# Mutating an antibody Fv against ribosomal protein bS20

Target, small ribosomal subunit protein bS20 from Verrucomicrobiota: MANTKSAAKRSRQSLARAHQNRSVRTRLRTLQKRVHSTAKPDAEQIRSLISALDKAAKRGIIHRNAADRRKARLNAFIASGGRK

Starting Fv: VH: DVQLQESGPSLVKPSQTLSLTCSVTGDSKTSGYWSWIRKFPGNRLEYMGYVNYNGYTYYNPSLKSRISITRDTSKNQYYLDLNSVTTEDTATYYCANGFAPYWGQGTLVTVSA VL: DIVLTQSPATLSVTPGNSVSLSCRASQSISIFLHWYQQKSHESPRLLIKYRKTRASGIPSRFSGSGSGTDFTLSINSVETEDFGMYFCQQNNYFSVTFGGGTKLEIK

Computed backbone of the complex, before any changes:
């Protein structure tokens, strides 16, 4: 009886966490598309993407190395003036 | 290999504008930005600013009212203008390509009456 | 403005020994910390980019570590050609600054 209530609680928490993680990944893709579609992205767009990557890595939603690689590619993209 | 060469006056009087040219030869696609850096007596480096491929500039806030970095892509040349110089602007001036290992040889500019 | 503080200002070492050079940022600069070497009468050269990636042609005795605010350049088994000035640099998209430098000299 007590084990059944605890299992149900854990299941609801796991589903809620999975939904939050999907929402974060979707936001990351949206922010990245905005920055890369702009020939001259402004500081607010860049700050938003960096902040979102750092927060996602801190929460374990993406691996720290993946966040670092994305930040390094963004840095190189900005330094090139948006040239691919 | 990319090669960079600074040119311009070695002596400038106070209150004048210091103007330097960076001439670039070789493959210029190793980075999308071109920098000016100076080294003061006493070995302190100061990053002055850059211009990138799109013409976007960044200027060190301590220099922002006095500095202009421009380019002529047809000549593959990049320019530094520093207005209203004082003796404290005496330094060796370098141009450089972003994070690539390409720096110019440097040119000493003395600001003196 | 982001300030980079390098320590020590001078480091005396006997060739063959290992050293570590410190760079501390006044606020987080994530991974955007780079290391340069400048020998007497030479232009600076890039050693390490993005805290830990060696530039082309840089010997493996040079390595970098750290993130956020605290960064380290390590030189394993210092060679006589390694003496000179070492600078850290950050480029956090919105500013670029150099540290004050560390002089590596023969003991």

The site was largely helical, running from target K40 to the C-terminal loop at R83. The light chain (LC) lay against the helices, and the heavy chain (HC) mostly met A79 and the loop beyond it. Numbering is sequential along each chain. All structures and binding outcomes here were computed, and none was measured. Each variant was compared with the parent sequence, the best design up to that point.

## HC G to P at position 32

HC G32, in CDR-H1, only grazed target A79 and S80. The proline variant scored level with the parent sequence and was not kept. Its ring rested on S80, and LC K52 gained a salt bridge to target D68, without net benefit.

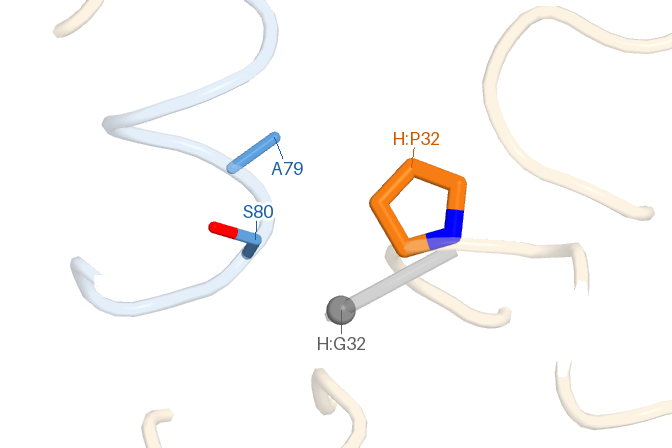
HC G to P at position 32 beside target A79 and S80, with the old side chain gray, the new one orange and target residues blue. Throughout, dashed lines are the polar contacts of just the one model drawn; the description keeps to bonds found in a majority of the models.

## HC N to S at position 52

HC N52, in CDR-H2, lightly brushed target I78, A79 and G81. Serine left the modelled interaction essentially unchanged and was dropped. It settled against target S80, so either small polar residue appeared to fit.

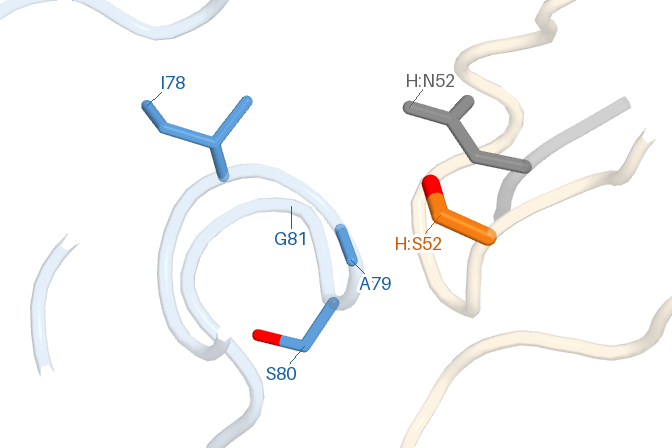
HC N to S at position 52, with target I78, A79, S80 and G81.

## LC F to G at position 94

LC F94, in CDR-L3, lay against target A43, I46 and R47. With glycine, the Fv was predicted to bind more tightly, and this became the parent sequence. G94 made no lasting target contact, LC Y93 lost target I50, and HC N52 gained target S80. The contacts did not explain the improvement, though shedding a bulky ring may have eased the loop's fit.

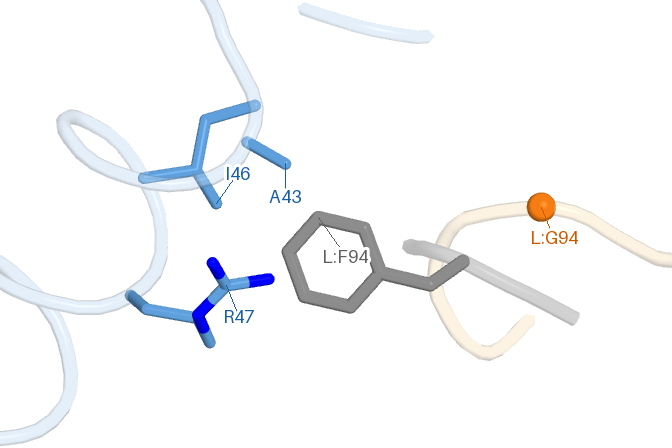
LC F to G at position 94, with target A43, I46 and R47.

## LC Y to I at position 50

LC Y50, in CDR-L2, pressed against target A72 and N75, hydrogen bonding to N75 and the A72 backbone. The isoleucine variant scored far below the parent sequence and was discarded. It could not be placed reliably on the target. Isoleucine has neither a flat ring nor a hydroxyl, and both losses may have mattered.

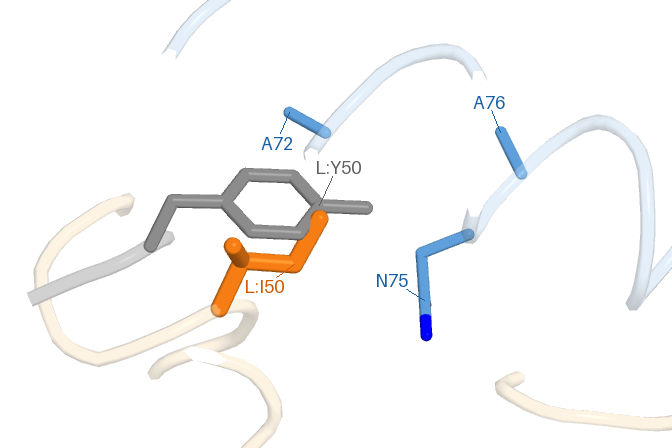
LC Y to I at position 50, with target A72, N75 and A76.

## LC Y to T at position 50

Threonine next replaced the same tyrosine over target A72 and N75. The modelled interaction got weaker, and tyrosine stayed. The binding geometry was again uncertain. A hydroxyl on so short a side chain probably could not reproduce tyrosine's reach and packing.

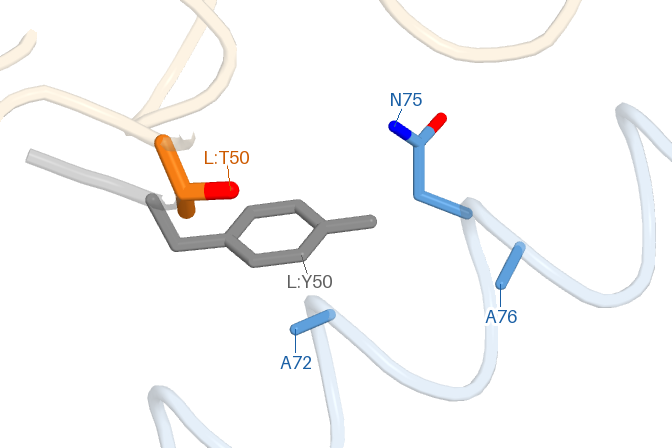
LC Y to T at position 50, with target A72, N75 and A76.

## LC I to Q at position 31

LC I31, in CDR-L1, sat against target D68 and K71. Glutamine was predicted to bind more weakly and was rejected. No dependable arrangement emerged, but a compact nonpolar residue may suit the aliphatic parts of these charged side chains better than a flexible amide.

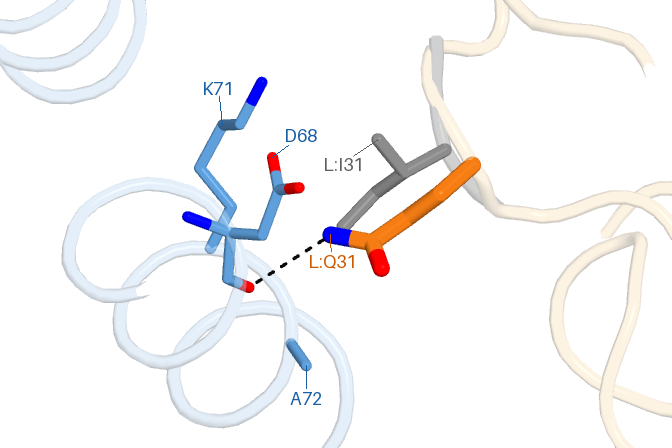
LC I to Q at position 31, with target D68, K71 and A72.

## HC Y to E at position 50

HC Y50, in CDR-H2, made only glancing contact with target A79. The glutamate variant scored far below the parent sequence and was set aside. Its placement was unresolved, and so faint a contact could hardly explain the drop. The ring may have supported neighbouring loops, or a charge may have been costly there.

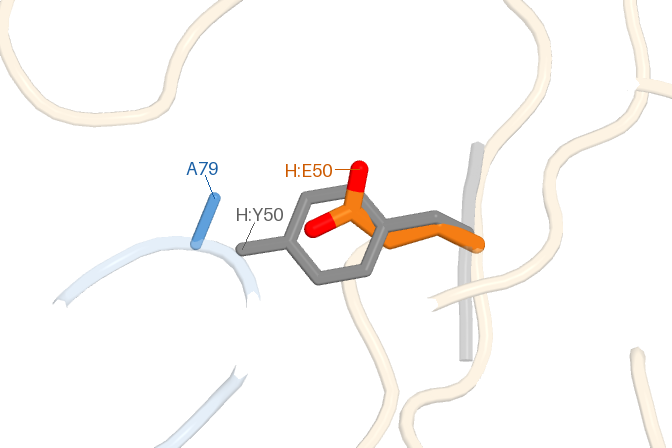
HC Y to E at position 50 near target A79, with the variant laid onto the earlier design's pose.

## LC S to N at position 30

In the parent sequence, LC S30 of CDR-L1 just reached target K71. Asparagine made the modelled interaction stronger and was carried forward. N30 hydrogen bonded to target D54 and K71. Its longer side chain, able to both donate and accept, likely suited this pair of opposite charges.

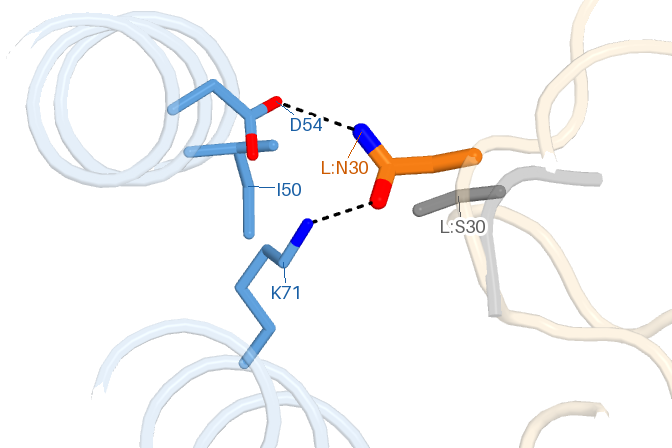
LC S to N at position 30, with target I50, D54 and K71.

## HC Y to I at position 33 and LC N to S at position 91

HC Y33 rested on target A79, while LC N91 hydrogen bonded to target N75 through its backbone and side chain. The double variant scored below the parent sequence and was not retained. Both replacements preserved those contacts, and LC N30 gained packing against target K71. The contacts left the decline unexplained, and neither mutation could be blamed individually.

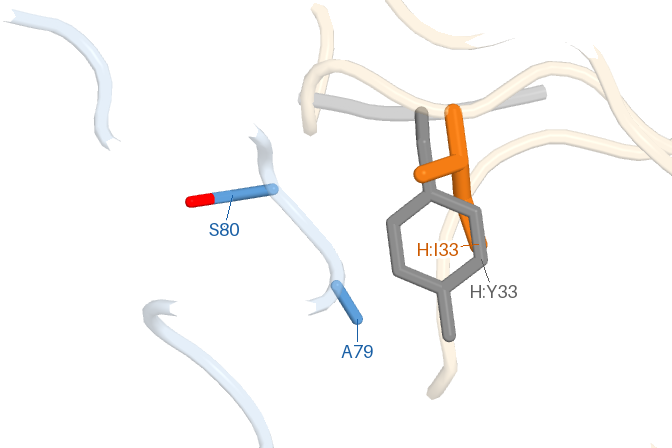
HC Y to I at position 33, with target A79 and S80.

## HC F to G at position 99 and LC I to F at position 31

HC F99, in CDR-H3, skimmed target N75 and A79, and LC I31 contacted target D68 and K71. This variant was predicted to bind more weakly, so the parent sequence stood. G99 lost touch with the target, while F31 added target A72. CDR-H2 gained hydrogen bonds to the target backbone, but LC N30 lost its bond to D54, and LC Y50 lost its A72 packing and N75 bond. Either mutation could have disturbed these LC contacts.

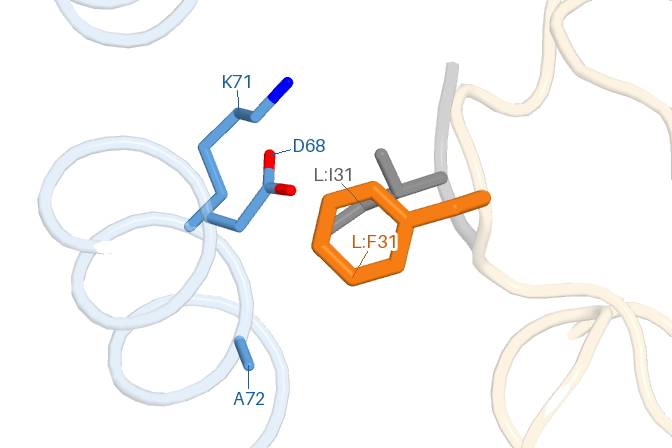
LC I to F at position 31, with target D68, K71 and A72.

## LC F to S at position 32

LC F32, in CDR-L1, nestled against target I50, K71 and N75. Serine made the modelled interaction much weaker and was abandoned. The complex could not be modelled with confidence. Removing the ring probably left a gap that a small polar residue could not fill.

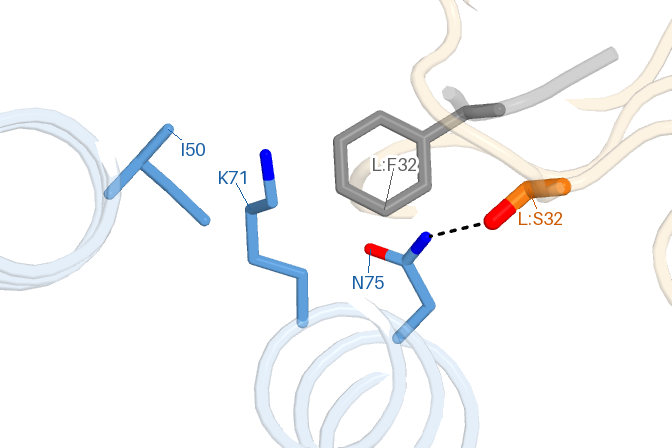
LC F to S at position 32, with target I50, K71 and N75.

## LC N to S at position 92

LC N92, in CDR-L3, had no persistent target contact. The serine variant scored about even with the parent sequence and was not adopted. S92 brushed target N75, while HC Y53 lost target R83 and LC Y93 lost target I46, apparently at little overall cost.

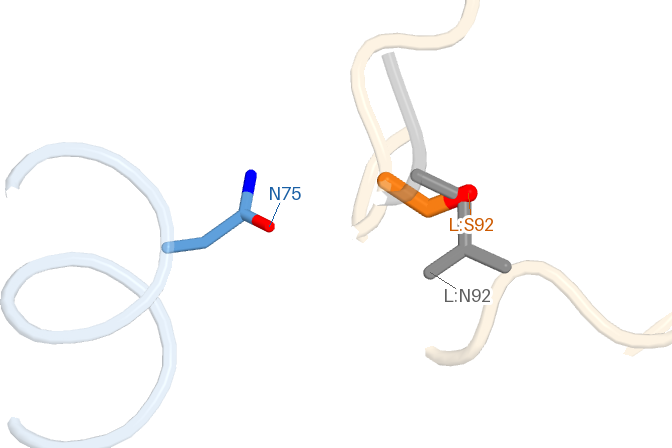
LC N to S at position 92, with target N75.

## HC K to D at position 29 and HC F to Y at position 99

HC K29 did not steadily engage the target, and HC F99 lay at the edge of target N75 and A79. Predicted binding hardly moved, and neither mutation was kept. D29 formed a salt bridge with target R83, and Y99 leaned on target A76. An exposed ion pair may gain little because water already solvates both charges well.

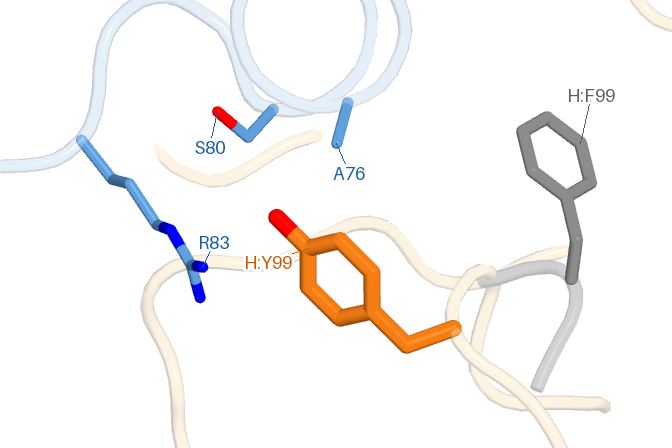
HC F to Y at position 99, with target A76, S80 and R83 and the old binder laid onto the new pose.

## HC N to R at position 54 and HC A to G at position 100

HC N54 hydrogen bonded to the backbone of target G81, whereas HC A100 made no regular target contact. The variant scored above the parent sequence and replaced it. R54 kept that bond and lay against target A39 and G81, while G100 stayed clear. HC N52 gained a bond to the target A79 backbone, and LC N30 gained packing against target K71. Arginine's reach may have helped, but so might glycine's flexibility, and neither was tested alone.

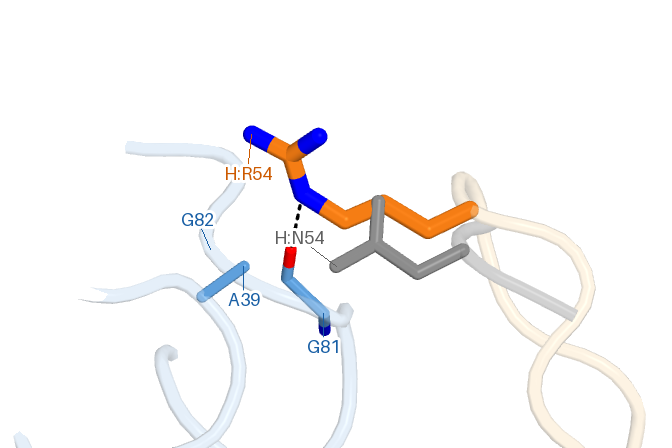
HC N to R at position 54, with target A39, G81 and G82.

## LC N to Q at position 91

LC N91, in CDR-L3, held target N75 through backbone and side-chain hydrogen bonds. With glutamine the modelled interaction got weaker, and asparagine was retained. The bonds survived, but LC Y93 lost target A43. The extra methylene may have nudged the loop out of position.

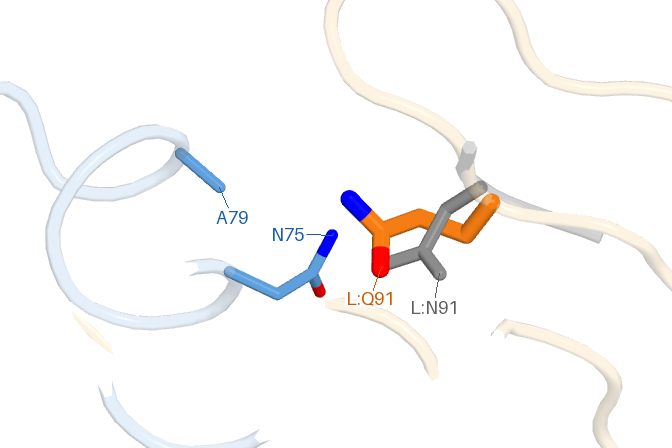
LC N to Q at position 91, with target N75 and A79.

## Final design

The best design combined LC F to G at position 94, LC S to N at position 30, HC N to R at position 54 and HC A to G at position 100. It scored far above the starting Fv, with moderate confidence in the predicted interface.

Final Fv: VH: DVQLQESGPSLVKPSQTLSLTCSVTGDSKTSGYWSWIRKFPGNRLEYMGYVNYRGYTYYNPSLKSRISITRDTSKNQYYLDLNSVTTEDTATYYCANGFGPYWGQGTLVTVSA VL: DIVLTQSPATLSVTPGNSVSLSCRASQSINIFLHWYQQKSHESPRLLIKYRKTRASGIPSRFSGSGSGTDFTLSINSVETEDFGMYFCQQNNYGSVTFGGGTKLEIK

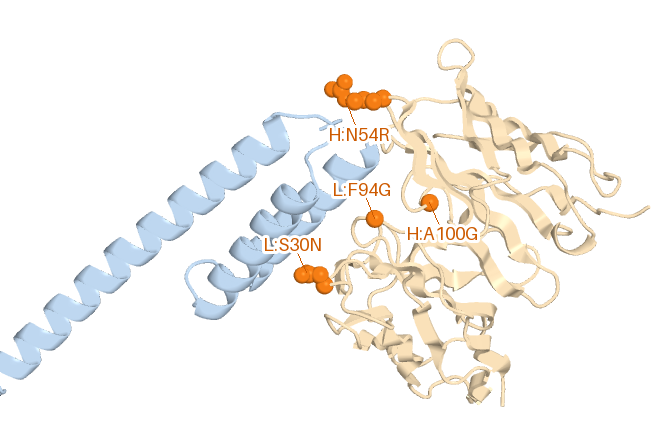
The whole final complex, with the target pale blue, the binder pale orange and side chains that differ from the start as orange spheres.

## What this target wants from a binder

The predictions favored aromatic residues against the target's K71 to N75 stretch: phenylalanine at LC 32 and a hydrogen-bonding tyrosine at LC 50. Around them, they preferred compact isoleucine at LC 31 and asparagines at LC 30, for target D54 and K71, and LC 91, for target N75. Glycine was favored over phenylalanine at LC 94. LC Y93 covered target A43, I46 and I78, and LC R51 and K52 paired with target D68, though none of these three was varied.

On the HC, Y33 and CDR-H2 held target A79 to G81, with R54 and G100 favored as a pair. The predictions argued most strongly against serine at LC 32, isoleucine at LC 50 and glutamate at HC 50, each of which removed an aromatic ring, and also disfavored threonine at LC 50 and glutamine at LC 31 or 91.